Designing an antibody Fv against a cyanobacterial ArsR-type protein

The target is an HTH arsR-type domain-containing protein from Cyanobacteriota: MQSISPTIISGFHALSDPLRITILELLREQELCVCELGEALGVTGSKLSFHLKTLKDAGLVRSRQEGRWIYYGLNLAQFVALEQYLSEYRRFSQILPARPCT

The starting Fv is: VH: EVQLVQSGAEVKKPGSSVKVSCKASGYKFTNGAMHWVRQAPGQGLEWIGEIYTLTGVPNYNQKFKDRATLTVDKSTSTAYMELSSLRSEDTAVYYCARFTHSYSKNTYDAIWGQGTLVTVSS VL: DIQMTQSPSSVSASVGDRVTITCKASQGIDDELAWYQQKPGKSPKLLIYAAFKPHSGVPSRFSDSGSGTDFTLTISSLQPEDFATYFCQQDFSTPLTFGGGTKVEIK

Computed backbone of the complex, before any changes:
């Protein structure tokens, strides 16, 4: 039996926040720098940094530096991993009957 | 010019619901969140929640999460706050507000609607 | 939740007086605090956000100080149009919370 990757739990935790969902929606079609994300969200730099760190630590986004700018983009591999975890429940069609309580 | 224009005053009976609208103009509606705040007569301000207008995902003050519903209509740039199971202590002026940091300008702005008086009486 | 304790609850003052209002947060909020003025029947108006300079069009007699947990709004020489209620608001974390308000009244 395979152990569950630690990033599965952190992935679902990171998804359960309205601001972080909005960050992910902004990143759907392109990488954005921290400045662009900040302008679109209208939040403080410290609040943005906290949420980006949460997303990055959960593997949902990646960052790269070009010059003095830091760009964020989706890490689609992690989205696939979360989807696969959920789909494992769907792939098992047998549900054993409950055992009697004693 | 950024403007938030709210629907008119309402008188409601206990146990009913109210839905207040807030029409935004003068900025990209899908940027940031719309906030809702109420002020009972002679009392301070109380945050009800916020809704990120791009996604329609709300974030509620725990006190209100069972009775408040925040929604948006992006096609009309309008936010809505519905409060159900009204009681007399829900009598207040309800405000929509936009609180924004401009990351590039190092500025903060706070724009409030004109307020909507909701009176709950039997 | 971060509680904002504002004092005094009211002050009686004359034109020309110096007025000082304080807000204390129950935990650190860095400099993420807004000060509002509210006149009867009107929505709050932003005066100062502590991390930045006063909002555009705000008279220079309004100033602030503090960071972390203790914040102060000062009106250096009270004018007739300054008789109003003043609120602080923390912007550090949700739920956003407000001070109880300070009513500045004519003596």
């Amino acid at each position: 039996m395979q152990s569950i990757s630690p990033t599965i739990i952190s992935g679902f935790h990171a998804l359960s926040d309205p601001l972080r969902i909005t960050i992910l929606e902004l990143l759907r079609e392109q990488e954005l720098c921290v400045c662009e994300l900040g302008e679109a969200l209208g939040v403080t730099g410290s609040k943005l940094s906290f949420h980006l760190k949460t997303l990055k630590d959960a593997g949902l986004v990646r960052s790269r530096q070009e010059g003095r700018w830091i760009y964020y983009g989706l890490n689609l591999a992690q989205f696939v991993a979360l989807e696969q975890y959920l789909s494992e429940y769907r792939r098992f069609s047998q549900i054993l009957p409950a055992r009697p309580c004693t | 010019e950024v403007q938030l224009v709210q629907s008119g005053a309402e008188v409601k009976k206990p146990g009913s619901s109210v839905k207040v609208s807030c029409k935004a103009s003068g900025y990209k509606f899908t940027n940031g969140a719309m906030h809702w705040v109420r002020q009972a007569p002679g009392q301070g301000l109380e945050w009800i929640g916020e809704i990120y207008t791009l996604t329609g995902v709300p974030n509620y003050n725990q006190k209100f999460k069972d009775r408040a519903t925040l929604t948006v209509d992006k096609s009309t740039s309008t936010a809505y706050m519905e409060l159900s199971s009204l009681r007399s202590e829900d009598t207040a002026v309800y405000y929509c507000a936009r609180f924004t940091h401009s990351y590039s300008k190092n500025t903060y702005d706070a724009i409030w609607g004109q307020g909507t008086l909701v009176t709950v009486s039997s | 939740d971060i509680q904002m304790t504002q004092s005094p609850s009211s002050v009686s003052a004359s034109v020309g007086d110096r007025v000082t209002i304080t807000c204390k947060a129950s935990q650190g909020i860095d400099d993420e605090l807004a000060w509002y003025q509210q006149k009867p029947g009107k929505s709050p108006k932003l005066l100062i956000y502590a991390a930045f300079k006063p909002h555009s069009g705000v008279p220079s007699r309004f100033s602030d100080s503090g960071s972390g947990t203790d914040f102060t709004l000062t009106i250096s020489s009270l004018q007739p149009e300054d008789f109003a209620t003043y609120f602080c608001q923390q912007d550090f974390s949700t739920p956003l919370t407000f001070g109880g308000g300070t009513k500045v009244e004519i003596k």

Binder residues carry H: or L: for the heavy or light chain, target residues have no prefix, and numbering is sequential along each chain. All structures and binding outcomes here are computed, and none is measured.

The site spans a helical face from Pro18 to Leu26 and a helix-loop-helix stretch from Val34 to Leu48. CDR-H2 covers the first, while CDR-H1 meets Ala40, CDR-H3 runs past Glu39 and the Gly42–Thr44 loop, and CDR-L1 reaches Thr44. Each variant is made from, and compared with, the best design so far, called the template.

1. H:Tyr55 replaces threonine in H:Thr55Tyr, and the predicted effect is strongly negative. The threonine hydrogen-bonds to Thr22 and sits against Glu25, whereas the variant cannot be placed reliably on the target. A ring is probably too large for this close approach to the helix.

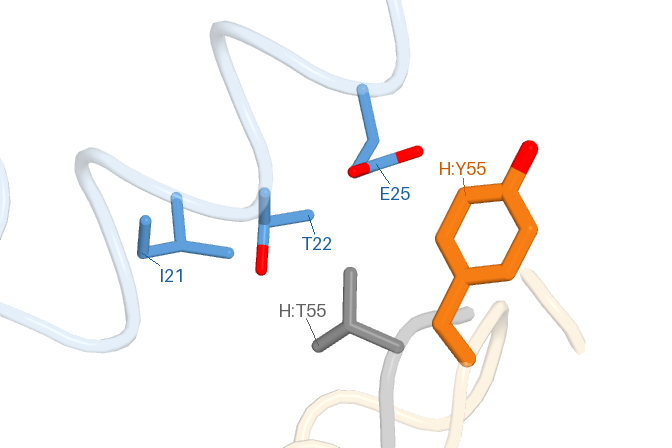
H:Thr55Tyr beside Ile21, Thr22 and Glu25, with the old side chain gray, the new one orange and target residues blue. In every panel, a dashed line is a polar contact in that particular model; the text goes by what most predictions agree on, which may be fewer bonds.

2. H:Ser102Asp is predicted to impair binding. The serine's hydrogen bond to Glu39 disappears, as do those from H:Tyr103 and H:Ser104, although L:Glu32 gains one to Thr44. Repulsion between the aspartate and Glu39 plausibly unsettles this part of CDR-H3.

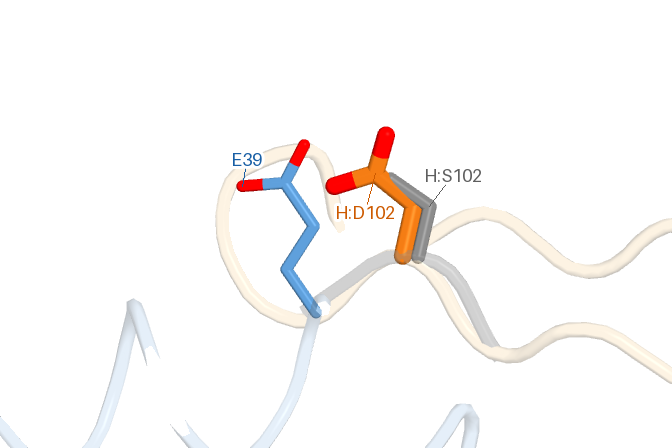
H:Ser102Asp shown with Glu39.

3. H:Tyr52Trp/H:Ser104Lys ranks higher and becomes the template. The tryptophan keeps Pro18 and Leu19 and exchanges Thr22 for Leu41. The lysine gives up the serine's side-chain hydrogen bond to Glu39, but retains the backbone one and lies along Cys35 and Glu39. Broader hydrophobic cover and a positive charge near an acid could each contribute.

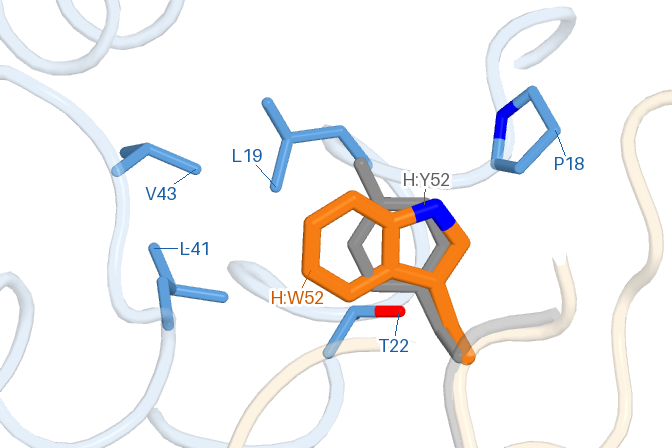
H:Tyr52Trp among Pro18, Leu19, Thr22, Leu41 and Val43.

4. H:Ser102Arg/L:Thr94Asp ranks level with the template and is not kept. The arginine turns a hydrogen bond with Glu39 into a salt bridge, while L:94 makes no stable contact either way. H:Trp52 gains Val43, but H:Lys104 loses its packing against Glu39, so the changes may cancel.

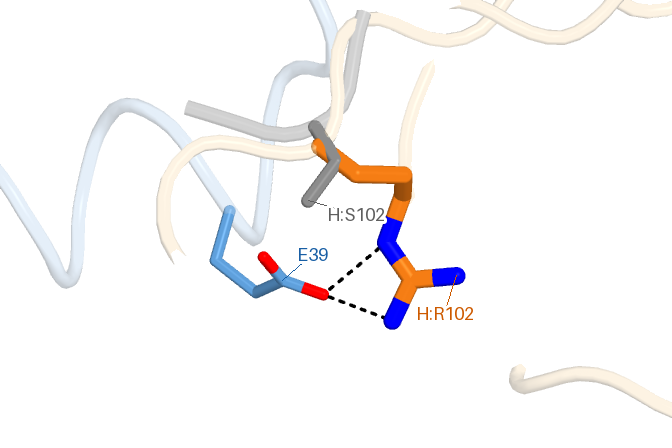
H:Ser102Arg next to Glu39.

5. With H:His101Glu, the modelled interface deteriorates. The main-chain hydrogen bond to Gly42 survives and a bond to Thr44 forms, but contact with Val43 goes, and H:Tyr103 leaves Gly38 and Gly45. New polar contacts from the light chain to Ser46 and Lys47 do not compensate, suggesting that close fit around the target loop matters more.

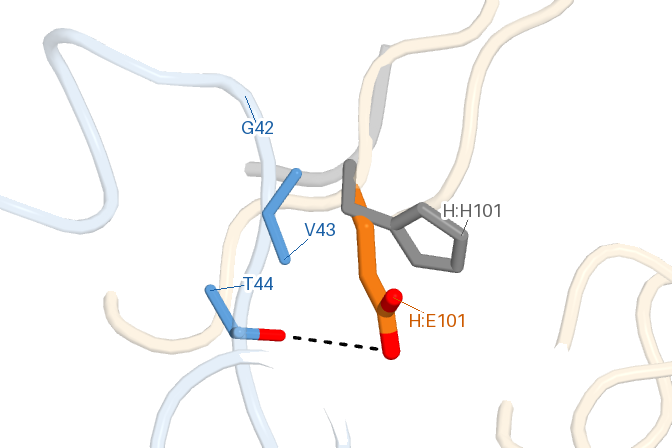
H:His101Glu alongside Gly42, Val43 and Thr44.

6. H:Gly32Trp/H:Ser102Asn brings a large predicted loss. In the template, the glycine bonds to Ala40 main chain to main chain and the serine bonds to Glu39; the variant has no dependable bound arrangement. An indole may not fit where backbones come so close, though the asparagine could share responsibility.

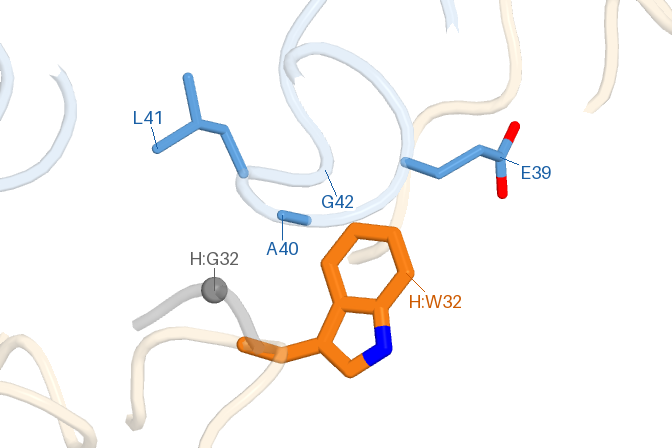
H:Gly32Trp laid onto the template's pose, with Glu39, Ala40, Leu41 and Gly42.

7. H:Trp52Ile/H:Phe99Thr ranks far lower. The tryptophan spans Pro18, Leu19 and Leu41, while the phenylalanine only grazes Gly42. The variant's placement is too uncertain to read new contacts, but removing both rings may cost hydrophobic cover as well as support for CDR-H3.

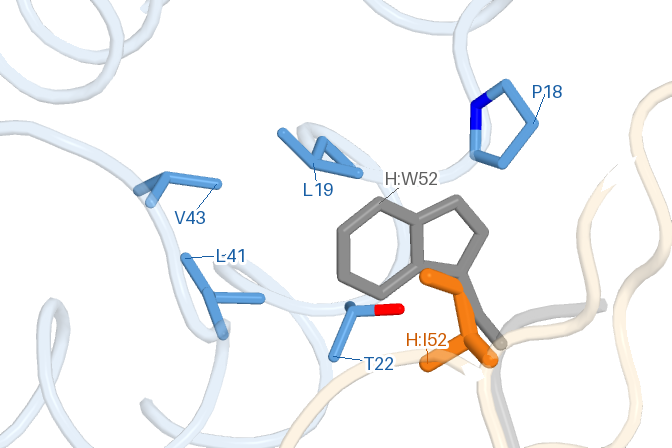
H:Trp52Ile with Pro18, Leu19 and Leu41.

8. For H:Trp52Tyr/L:Ala51Gly, the predicted effect is negative. Tyrosine returns to Thr22 and lets go of Leu41, and CDR-H3 loses backbone hydrogen bonds to Gly42 and Glu39, although the light chain gains contacts at Thr44 and Lys47. L:51 has no stable contact before or after, so the result points toward tryptophan at H:52, without excluding an indirect effect of the glycine.

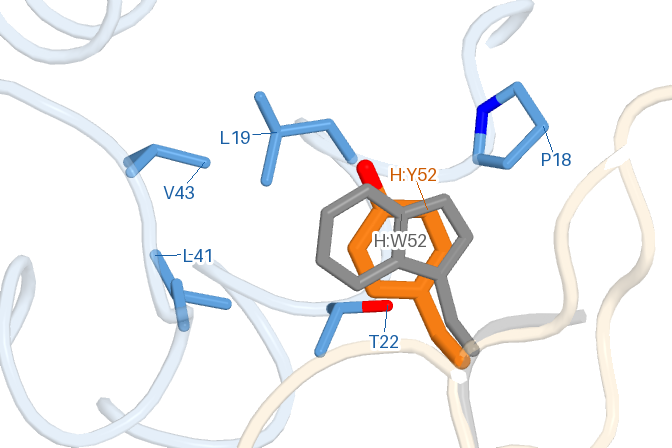
H:Trp52Tyr near Pro18, Leu19, Thr22 and Leu41.

9. H:His101Ser/H:Tyr103Arg is predicted to impair binding severely. Serine preserves the Gly42 bond and adds one to the Val43 backbone, but lacks the histidine's packing against Val43 and Thr44. The tyrosine covers Val34, Cys35, Gly38 and Gly45, whereas arginine merely brushes Glu39 and Gly45. This glycine-rich surface seems to suit flat rings, though the two effects cannot be separated.

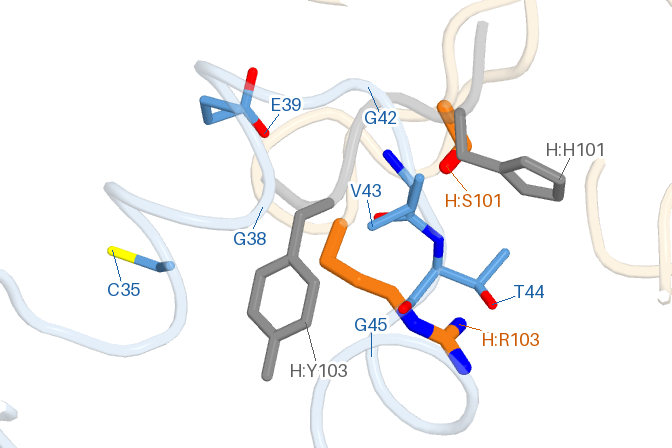
H:His101Ser/H:Tyr103Arg with Cys35, Gly38, Glu39 and Gly42 through Gly45.

10. H:Tyr103Trp/L:Phe92Tyr gives a predicted gain, and both substitutions enter the template. The tryptophan retains the tyrosine's contacts, extends its packing to Glu39 and Leu48, and hydrogen-bonds to the backbones of Gly38 and Val43. L:92 only skims Lys47 with either ring. The indole, offering both a wider face and an NH donor, is the likelier cause, but it is not tested alone.

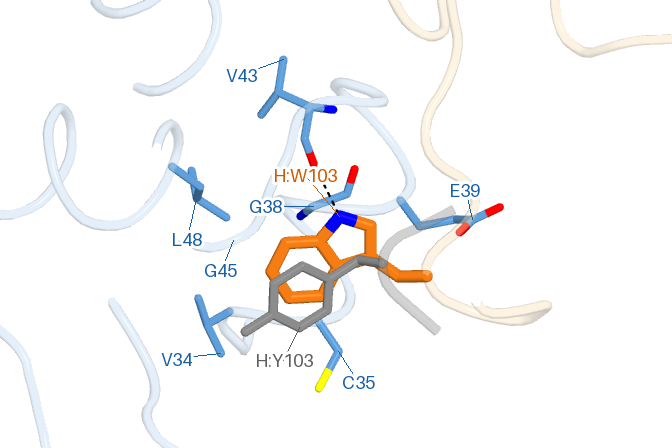
H:Tyr103Trp among Val34, Cys35, Gly38, Glu39, Val43, Gly45 and Leu48.

11. H:His101Glu, made on the new template, ranks far lower. Glutamate holds the Gly42 backbone bond and still meets Thr44, but the packing against Gly42 and Val43 is gone, and H:Trp103 loses its bond to Gly38. As in variant 5, the histidine appears to help seat the ring at H:103.

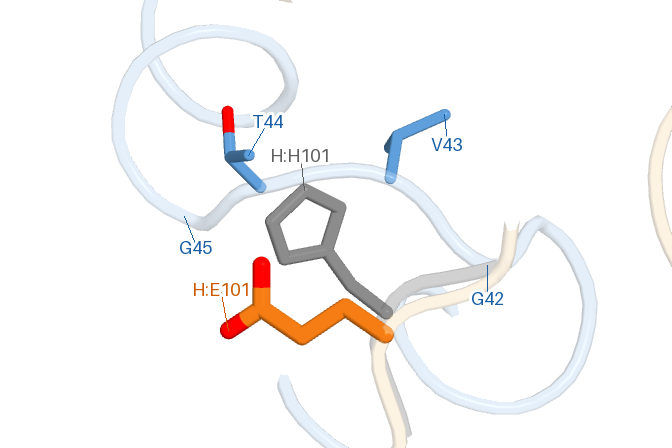
H:His101Glu beside Gly42, Val43, Thr44 and Gly45.

12. With H:Val57Leu, the modelled interface improves, and this variant becomes the template. Valine touches only Pro18, while the longer leucine also reaches Ile21. Elsewhere, H:Trp52 gains Val43 and L:Asp91 loses a backbone hydrogen bond to Lys47. The benefit probably comes from burying more of the helix's nonpolar face.

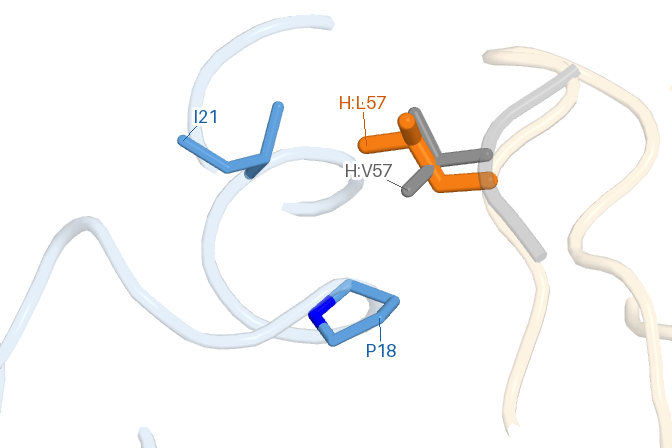
H:Val57Leu facing Pro18 and Ile21.

13. L:Glu32Gln leaves predicted binding essentially unchanged, so the template stays. Glutamate rests against Thr44, and glutamine makes only glancing contact with Thr44 and Ser46. The negative charge seems dispensable here.

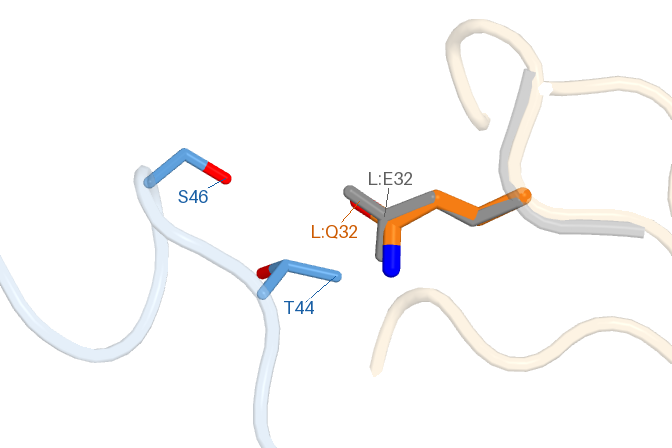
L:Glu32Gln near Thr44 and Ser46.

14. The predicted effect of H:Gly32Leu/L:Glu32Tyr is strongly negative. Leucine contacts Leu41, but the backbone bond to Ala40 is lost, and H:Asn31 also parts from Ala40. The tyrosine keeps Thr44 and adds Ser46. Together with variant 6, this suggests that bulk at H:32 pushes CDR-H1 away, although both variants carry a second substitution.

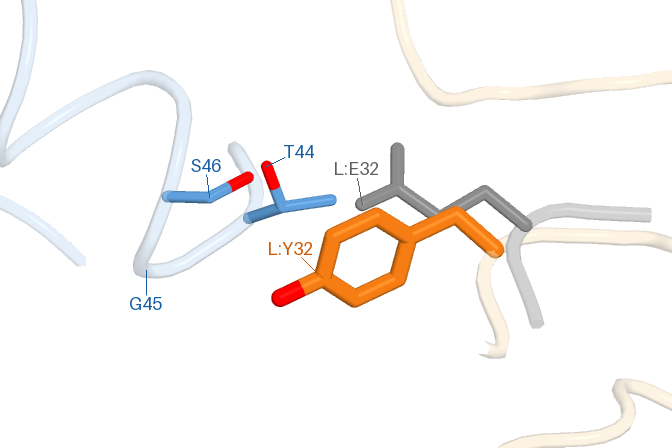
L:Glu32Tyr with Thr44, Gly45 and Ser46.

15. H:Asn31Tyr/L:Tyr92Ile ranks about the same and is set aside. The new tyrosine adds Glu39 to the asparagine's contact with Ala40, while neither residue at L:92 engages the target consistently. Both positions look peripheral.

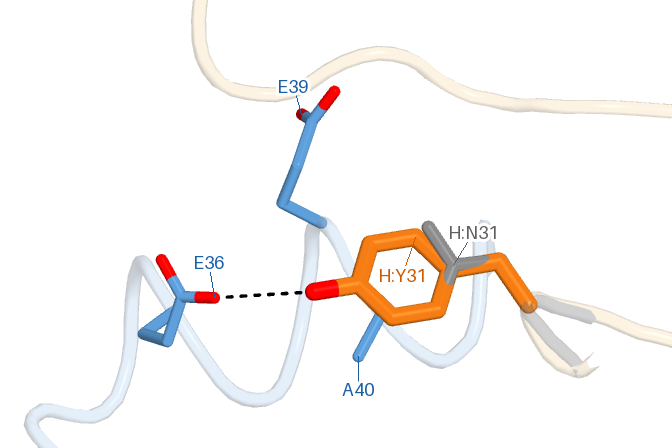
H:Asn31Tyr beside Glu36, Glu39 and Ala40.

16. With H:Trp52Ala/L:Glu32Ser, the modelled interface deteriorates sharply. The template's tryptophan now bridges Pro18, Leu19, Thr22, Leu41 and Val43, whereas alanine scarcely reaches Thr22. The serine also drops the light-chain contact with Thr44. Uncovering the hydrophobic patch is probably the greater cost, since loosening that Thr44 contact is tolerated in variant 13.

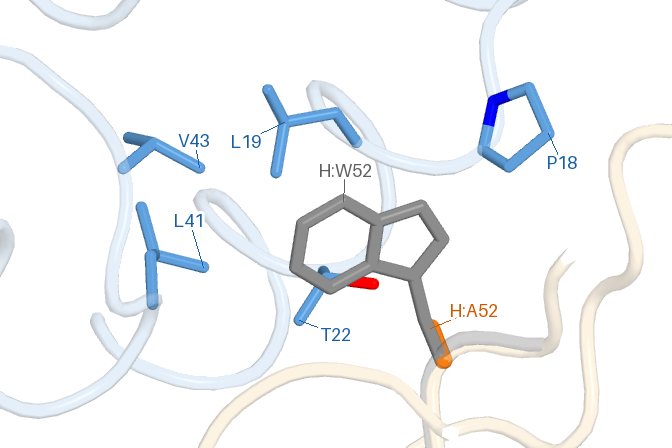
H:Trp52Ala among Pro18, Leu19, Thr22, Leu41 and Val43.

17. H:Asn59Val/H:Trp103Arg produces a predicted loss. Valine meets Pro18 just as asparagine does, but arginine retains only Gly45 from the tryptophan's broad footprint and none of its hydrogen bonds. The likely reading, in line with variant 9, is that a flexible cation cannot stand in for the ring, even near Glu39.

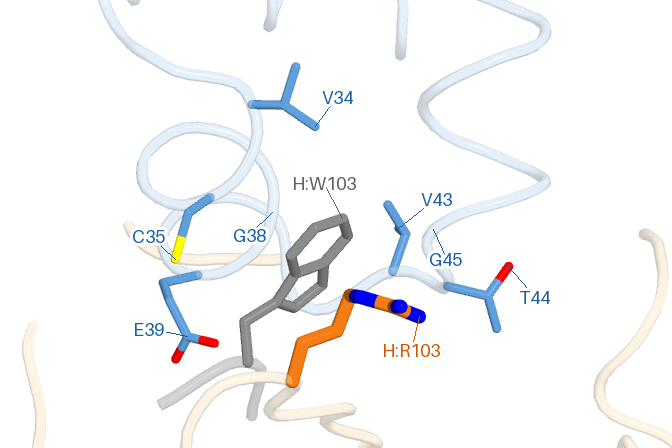
H:Trp103Arg with Val34, Cys35, Gly38, Glu39 and Gly45.

18. H:Asn31Asp/H:Ser102Ile is predicted to be roughly neutral and is not carried forward. Aspartate keeps the contact with Ala40. H:Ser102 is only in marginal contact with Glu39 in this template, as is its replacement, so there is apparently little to lose with the hydroxyl.

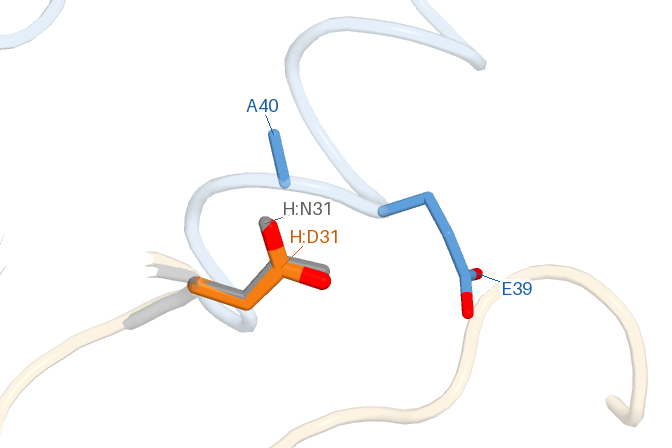
H:Asn31Asp next to Glu39 and Ala40.

The best design overall is variant 12, which carries H:Tyr52Trp/H:Val57Leu/H:Tyr103Trp/H:Ser104Lys/L:Phe92Tyr. It ranks far higher than the starting Fv, and its interface is predicted with confidence.

Its sequence is: VH: EVQLVQSGAEVKKPGSSVKVSCKASGYKFTNGAMHWVRQAPGQGLEWIGEIWTLTGLPNYNQKFKDRATLTVDKSTSTAYMELSSLRSEDTAVYYCARFTHSWKKNTYDAIWGQGTLVTVSS VL: DIQMTQSPSSVSASVGDRVTITCKASQGIDDELAWYQQKPGKSPKLLIYAAFKPHSGVPSRFSDSGSGTDFTLTISSLQPEDFATYFCQQDYSTPLTFGGGTKVEIK

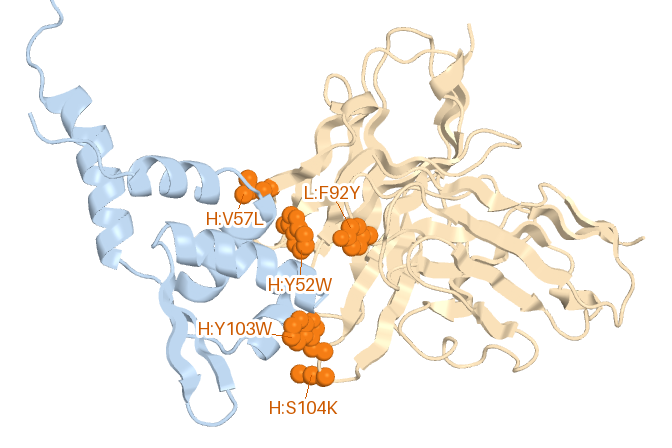
The final complex, with the target pale blue, the binder pale orange and side chains that differ from the start as orange spheres.

Against this target, the predictions favor a heavy-chain interface built around two large aromatics. Tryptophan at H:52 joins the Pro18–Leu19 patch to Leu41 and Val43, and tryptophan at H:103 covers the surface around Gly38 and Gly45 while bonding to the target backbone. Both preferences are inferred from paired substitutions. Single substitutions support leucine over valine at H:57, histidine over glutamate at H:101, and a small, hydrogen-bonding threonine over tyrosine at H:55. The favored design also keeps glycine at H:32 for the backbone approach to Ala40, and lysine at H:104 alongside Glu39.

The predictions disfavor bulk at H:32 or H:55, smaller residues at H:52, arginine at H:103, and acids at H:101 or H:102. They leave some latitude at H:31, L:32, L:92 and L:94, and allow arginine or isoleucine at H:102. Overall, they reward close nonpolar fit and intact heavy-chain backbone hydrogen bonds more than added salt bridges.